# Substitutions in an antibody Fv directed at a fungal inhibitor I9 domain

The surface covered by the binder combines a hydrophobic patch of β-strands with a loop bearing adjacent phenylalanines, bordered by acidic and polar side chains. It belongs to an inhibitor I9 domain-containing protein from Tremella mesenterica.

Target: MSDQKQVIIRFRKSASEEEKQHVLESLKAKGAKVVNTDNVDSQFFPFVVVTLPENQYGALAQDFSSGDHPVVQHIEEDQKVSIQ

Starting Fv: VH: QVQLVQSGGEVKKPGASVKVSCKASGYTIEYHIMSWVRQAPGQGLEWMGWILAVLGKINYEQKFQGRVTMTTDTSTGTAYMELRSLTSDDTAVYYCARAVHLKRGGSSTLLFDVWGQGTTVTVSS VL: DIQLTQSPDSLAVSLGERATINCKSSQSLYYSNKKRNDLAWYQQKPGQPPKLLIYWASNRESGVPDRFSGSGSGTDFTLTISSLQAEDVAVYYCQQDYTLSLTFGGGTKVDIK

Structure prediction before any mutation:
Amino acid sequence: MSDQKQVIIRFRKSASEEEKQHVLESLKAKGAKVVNTDNVDSQFFPFVVVTLPENQYGALAQDFSSGDHPVVQHIEEDQKVSIQ
Amino acid sequence: QVQLVQSGGEVKKPGASVKVSCKASGYTIEYHIMSWVRQAPGQGLEWMGWILAVLGKINYEQKFQGRVTMTTDTSTGTAYMELRSLTSDDTAVYYCARAVHLKRGGSSTLLFDVWGQGTTVTVSS
Amino acid sequence: DIQLTQSPDSLAVSLGERATINCKSSQSLYYSNKKRNDLAWYQQKPGQPPKLLIYWASNRESGVPDRFSGSGSGTDFTLTISSLQAEDVAVYYCQQDYTLSLTFGGGTKVDIK
């Protein structure tokens, strides 16, 4: 089993509930597990937190980094930060 | 269940700083907006700013810009608000409050369903 | 900045009677994408933190008694306590979350007549 990466998926504010759910189902099909969806419908900062197999993260980061994805604005690794 | 527990009251001299802590339990603190609100004696509620730690987003009310720092320690689940260069006008009860996630119809990140108990800060000579 | 003006500053109401509190916004709080008004009401008793009562103008928070109701749209909002109880003596605040820069109304003190 590959290592899991915790990843933040930030959605475009314009994305519909159905579009965001479709992205989540697609990610689950690639081995993602949902960590947190509390902000999926935020009017300011819609995002979810998932874990992804490490062997899937690179390809997904590439797909979303193009800037042209109609639903996902940004993806990044969730590096928990202790602020001093 | 979700709780916010704040540090104890403080007495400070003008020109000092105060750092108020707000320990969260029952949820993942960095995934929700944490707001700080103060209330001077006999006055209404005054919003100071908020932080969404997971995204590195911070918004300070203009009045406090340059004097306030809001941080989150994810390893302990604790939010902090530091207010510098205190004057007697900063005497107030300081609250932390979590933005609510509402299961019906989505979330609003700026509605506060859980509040800390408040921390009284007194600034006097 | 969105300014919220509450009226009256204070009111006294007999037990079991209706209390009405108004909040007026300097601009519309209607969020057309979600078809909701981004206004909340809080209750604060002395020595206690505020407690969320109403969100999105008219939705009652869990555990809040049915006698509390919110109404209004756009710029004009009302909190109604249909039958005032002794435990409802408090200061009530409106708050907008239409923007990322929060504002509160000045508060309305409710007392028993």

All complexes here are computed models, and the binding outcomes are predictions drawn from them, not measurements. Binder residues carry H: or L: for the heavy or light chain and are numbered sequentially along each; target residues have no prefix. Each design is made from, and compared with, the best so far, called the template.

## Design 1: H:L55K/H:S107I

H:L55K/H:S107I is predicted to impair binding severely. In the starting Fv, H:L55 in CDR-H2 rests against F45 and F47, while H:S107 in CDR-H3 hydrogen-bonds to the D38 backbone. The variant cannot be placed reliably on the target. A charge beside the aromatic rings is a plausible cause, though losing the serine hydroxyl may also matter.

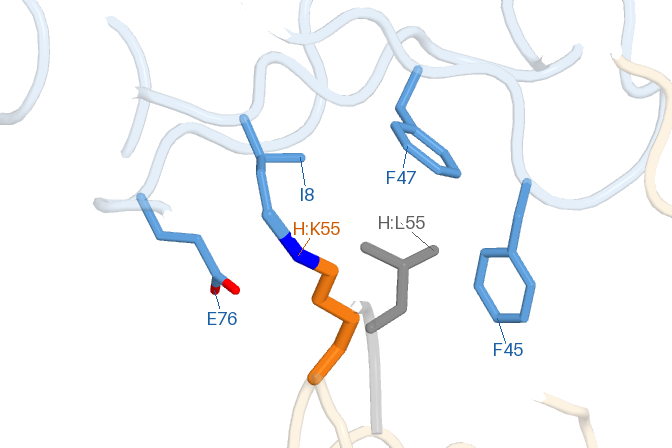
H:L55K near I8, F45, F47 and E76, with the old side chain gray, the new one orange and target residues blue. Each close-up shows one of several predicted models, with close polar atoms joined by dashes; the discussion ignores those that don't recur across predictions.

## Design 2: H:G56R/H:G105R/L:D97S

The predicted effect of H:G56R/H:G105R/L:D97S is positive. Neither glycine engages the target consistently, whereas H:R56 in CDR-H2 forms a salt bridge with E76 and H:R105 in CDR-H3 forms one with E17. In CDR-L3, a backbone hydrogen bond to Q43 gives way to glancing contact by L:S97. Elsewhere, H:H101 gains a hydrogen bond to N39, and H:S108 to the D41 backbone. Charge complementarity may explain the gain, but no substitution is isolated. This design becomes the template.

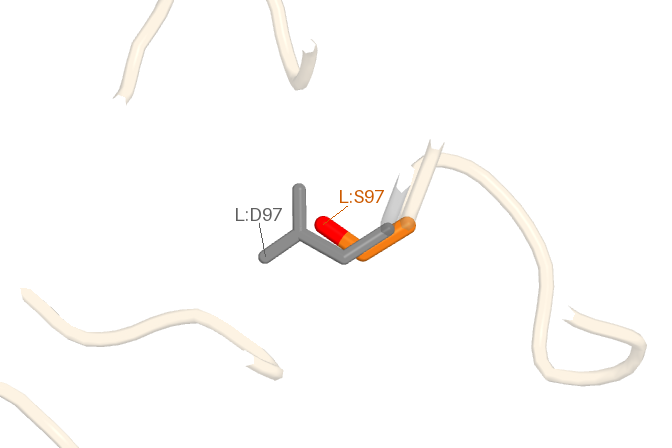
L:D97S, with no target residue near enough to be drawn.

## Design 3: H:Y31I/H:G106Y

H:Y31I/H:G106Y has a strongly negative predicted effect. H:Y31 in CDR-H1 hydrogen-bonds to Q6 and D78 and lies against N36 and V49. Isoleucine meets N36 and F47 and keeps the backbone bond to N39, but cannot replace the hydroxyl. H:G106Y also loses a backbone hydrogen bond to D41, so either polar loss could be responsible.

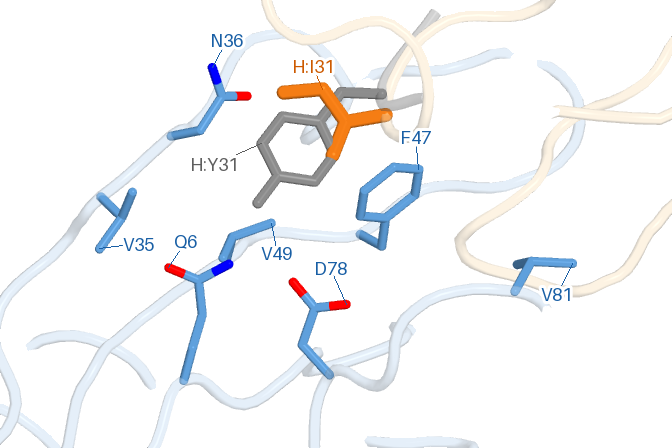
H:Y31I among Q6, N36, F47, V49 and D78.

## Design 4: H:Y31T/H:R105L

H:Y31T/H:R105L is predicted to impair binding greatly, and no dependable complex emerges. Threonine has a hydroxyl but is probably too short to reach Q6 and D78 as tyrosine does. Leucine, meanwhile, cannot preserve the salt bridge to E17.

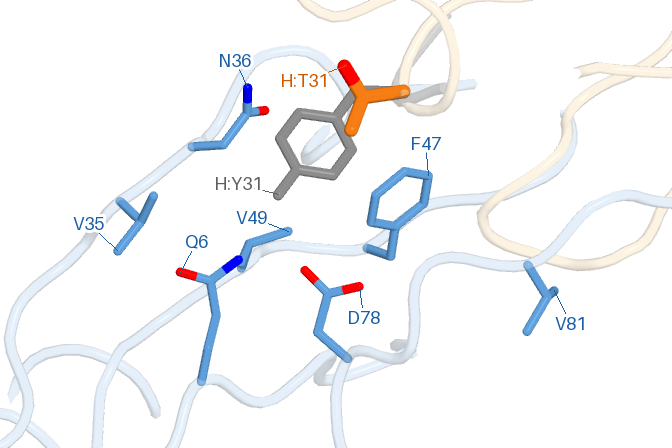
H:Y31T with Q6, N36, F47, V49 and D78 nearby.

## Design 5: H:R105Y/L:L100F

For H:R105Y/L:L100F, the predicted effect is strongly negative. H:Y105 finds no lasting partner in place of E17, and the bonds from H:H101 to N39 and H:S108 to D41 disappear, although others form. L:F100 in CDR-L3 contacts F44 and F45 as leucine does. The cost could come from rearranging CDR-H3 or from accommodating the larger ring at L:100.

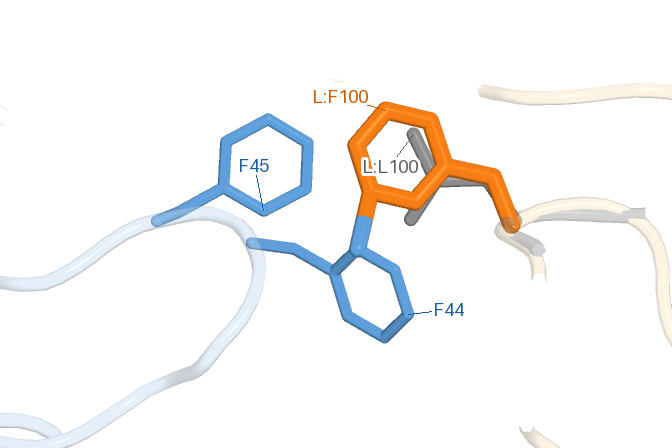
L:L100F beside F44 and F45.

## Design 6: L:L100T

L:L100T leaves predicted binding essentially unchanged and is not carried forward. Threonine maintains leucine's contact with F44 and F45, which suggests that a smaller, partly polar side chain suffices here.

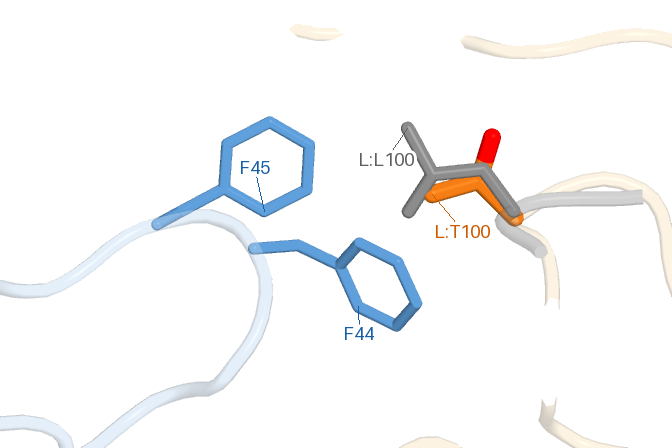
L:L100T beside F44 and F45.

## Design 7: L:D38S

The predicted effect of L:D38S is neutral, and the template stands. Aspartate and serine both merely graze Q43 from this CDR-L1 position, so the charge appears to contribute little.

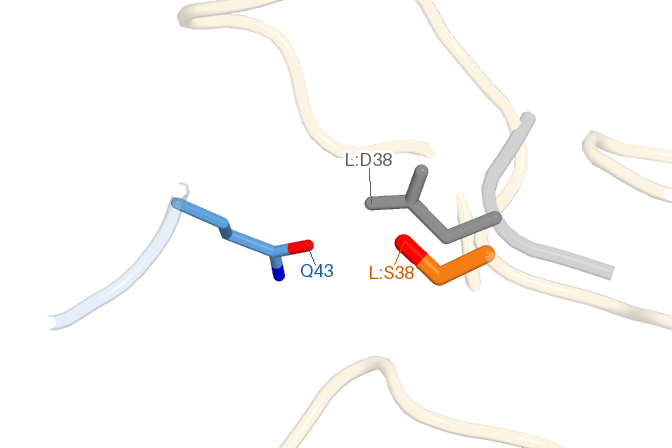
L:D38S near Q43.

## Design 8: H:V54W/H:S108Y

H:V54W/H:S108Y is predicted to impair binding sharply. In the template, H:V54 sits against I8 and F47, and H:S108 hydrogen-bonds to the backbone of D41 and S42. The variant's binding arrangement is uncertain, but bulky rings may well overcrowd one or both sites.

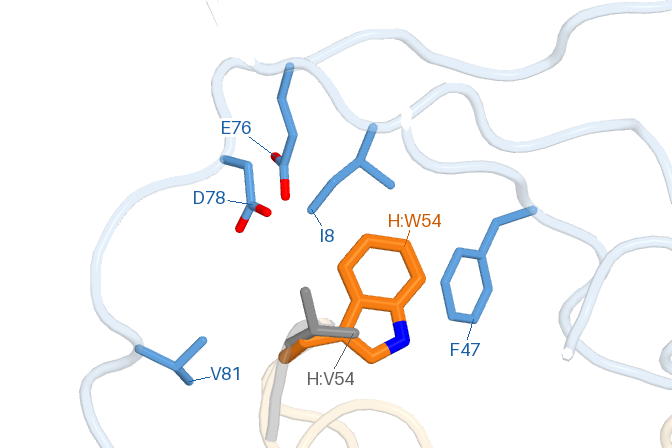
H:V54W amid I8, F47, E76, D78 and V81.

## Design 9: L:D38Y

With L:D38Y, predicted binding stays about level. Tyrosine makes fuller contact with Q43 than aspartate does, but L:Y31 and L:R36 lose their hold on that glutamine. The exchange seems to cancel out, and aspartate is retained.

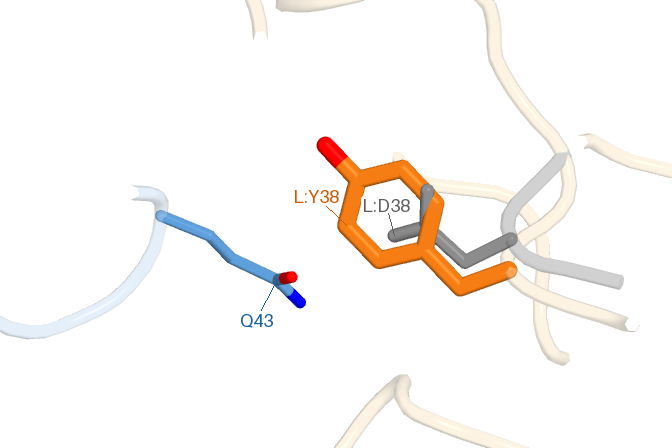
L:D38Y near Q43.

## Design 10: H:E30R/H:H101Q/H:L110I

H:E30R/H:H101Q/H:L110I has a neutral predicted effect. H:E30 has no persistent partner in the template; arginine forms a salt bridge with D78 but approaches the positive K80. H:Q101 keeps contact with D38 while giving up N39 and S42, and H:I110 meets F44 as leucine does. Gains and losses may offset each other, and the template is unchanged.

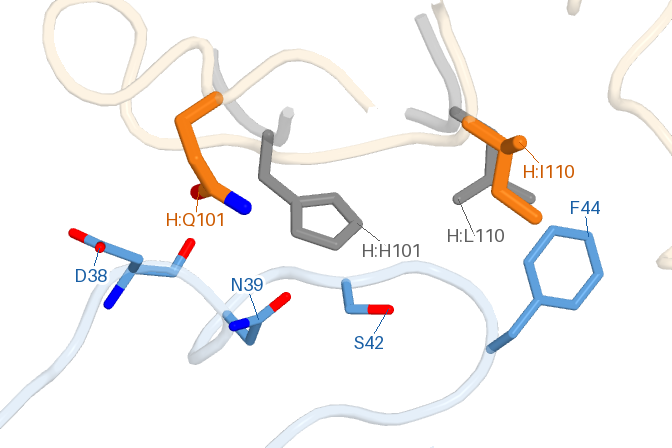
H:H101Q/H:L110I with D38, N39, S42 and F44.

## Design 11: H:L55Y

H:L55Y alone is predicted to impair binding severely. Leucine nestles against R10, F45 and F47, whereas the tyrosine variant yields no trustworthy placement. Taken with the lysine design, this suggests a site suited to a moderately sized aliphatic side chain.

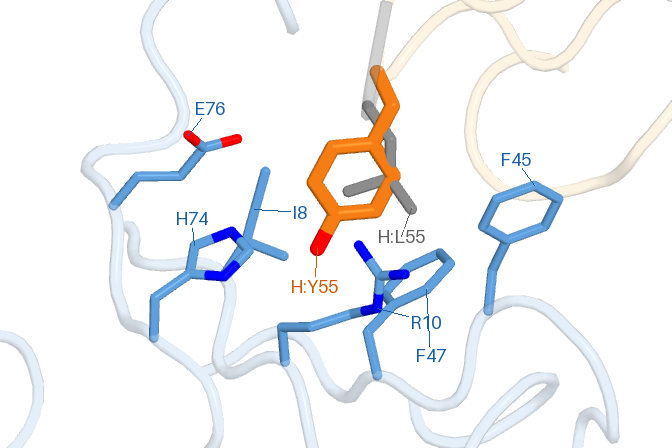
H:L55Y among I8, R10, F45, F47, H74 and E76.

## Design 12: H:E30R/H:L52F

H:E30R/H:L52F is predicted to improve binding. Replacing the unengaged glutamate, H:R30 pairs with D78 and lies along K80. In CDR-H2, H:L52 reaches only F45, while phenylalanine spans F45 and F47. Broader aromatic packing is an attractive explanation, but neither substitution is tested alone. Both enter the template.

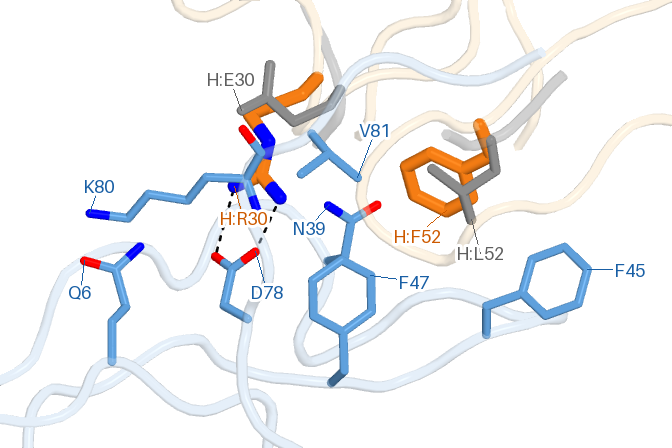
H:E30R/H:L52F with surrounding residues including F45, F47, D78 and K80.

## Design 13: H:I58G/H:S107A

The predicted effect of H:I58G/H:S107A is negative. Glycine loses the faint contact of H:I58 with I83, while alanine brushes D41 much as serine does. These contacts do not explain the decline; glycine may loosen CDR-H2.

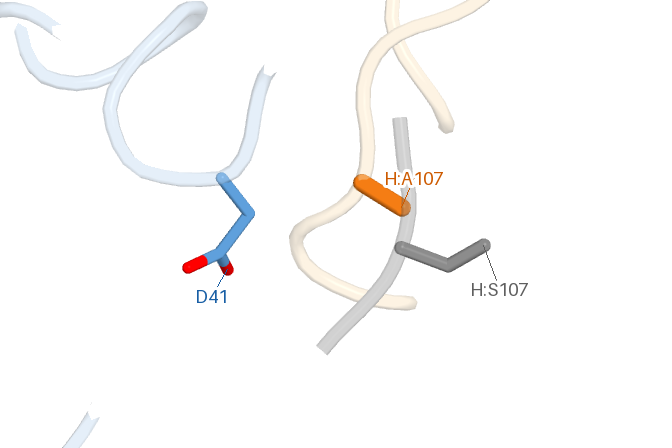
H:S107A near D41.

## Design 14: H:R105L/L:Y31H

H:R105L/L:Y31H makes little difference to predicted binding and is not adopted. In the current template H:R105 no longer holds E17, so leucine, which contacts D41, sacrifices no salt bridge. L:H31 preserves tyrosine's packing with Q43 and adds a hydrogen bond. This tolerance points toward H:Y31T as the problem in design 4, although the templates differ.

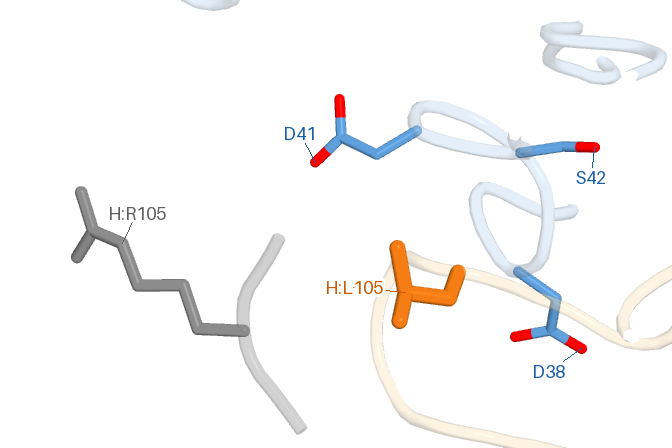
H:R105L near D38, D41 and S42, with the old binder superimposed on the new pose.

## Design 15: H:V54I

H:V54I is predicted to improve binding. Valine contacts only F47 in this template, whereas isoleucine reaches I8, F47 and D78. The added carbon probably fills space over the strands while preserving β-branching. This design becomes the template.

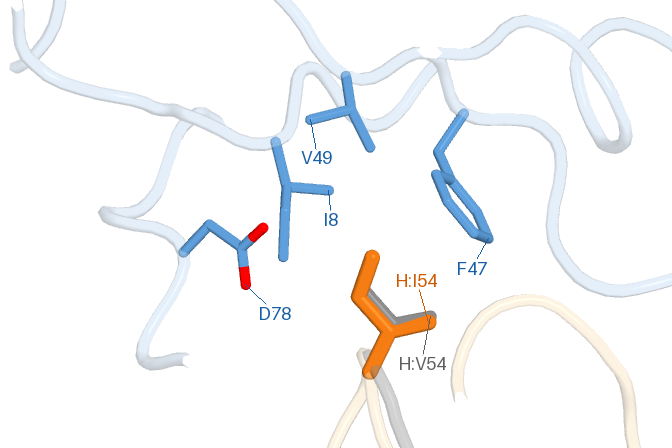
H:V54I with I8, F47, V49 and D78.

## Design 16: H:I54L

The predicted effect of H:I54L is strongly negative. Leucine keeps I8 and F47 but loses D78, and neighboring H:L55 parts from I8. Gains elsewhere, including a restored salt bridge from H:R56 to E76, do not compensate. Since these side chains are isomers, shape is the likely issue, though the contacts hardly account for so large a drop.

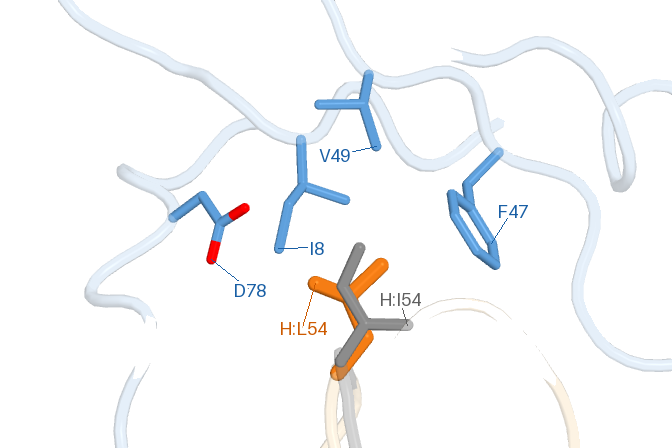
H:I54L with I8, F47, V49 and D78.

## The resulting Fv

Design 15 is the best overall, carrying H:E30R/H:L52F/H:V54I/H:G56R/H:G105R/L:D97S. Its predicted binding is far better than that of the starting Fv, and its interface is modeled with moderate confidence.

Final Fv: VH: QVQLVQSGGEVKKPGASVKVSCKASGYTIRYHIMSWVRQAPGQGLEWMGWIFAILRKINYEQKFQGRVTMTTDTSTGTAYMELRSLTSDDTAVYYCARAVHLKRRGSSTLLFDVWGQGTTVTVSS VL: DIQLTQSPDSLAVSLGERATINCKSSQSLYYSNKKRNDLAWYQQKPGQPPKLLIYWASNRESGVPDRFSGSGSGTDFTLTISSLQAEDVAVYYCQQSYTLSLTFGGGTKVDIK

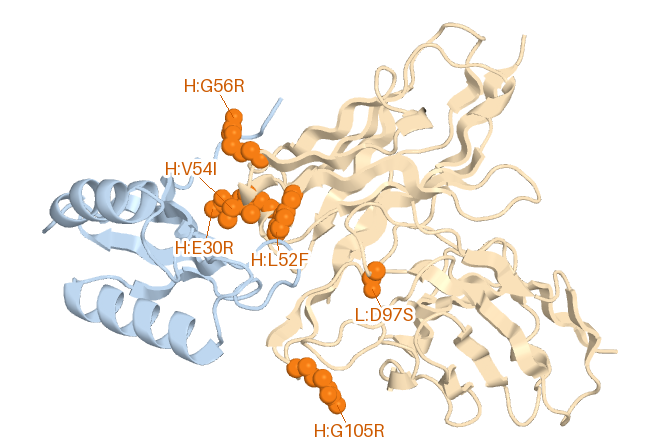
The whole final complex, with the target pale blue, the binder pale orange and side chains that differ from the start as orange spheres.

## What this target wants from a binder

The predictions favor a closely fitted hydrophobic CDR-H2 over I8, F45 and F47: aromatic rings at H:50 and H:52, isoleucine at H:54 and leucine at H:55. H:L110 and L:L100 extend the cover to F44, with threonine tolerated at L:100.

Around this core, the favored designs keep tyrosine at H:31, near N36 and N39, and serine at H:108 beside S42. Arginines at H:30, H:56 and H:105 accompany predicted gains, although only the salt bridge from H:R30 to D78 persists in the final model. The light-chain positions facing Q43 appear permissive.

The predictions argue most directly against leucine at H:54 and tyrosine at H:55. Combined substitutions also caution against lysine at H:55, large rings at H:54 or H:108, smaller residues at H:31, glycine at H:58, and the pairing H:R105Y/L:L100F.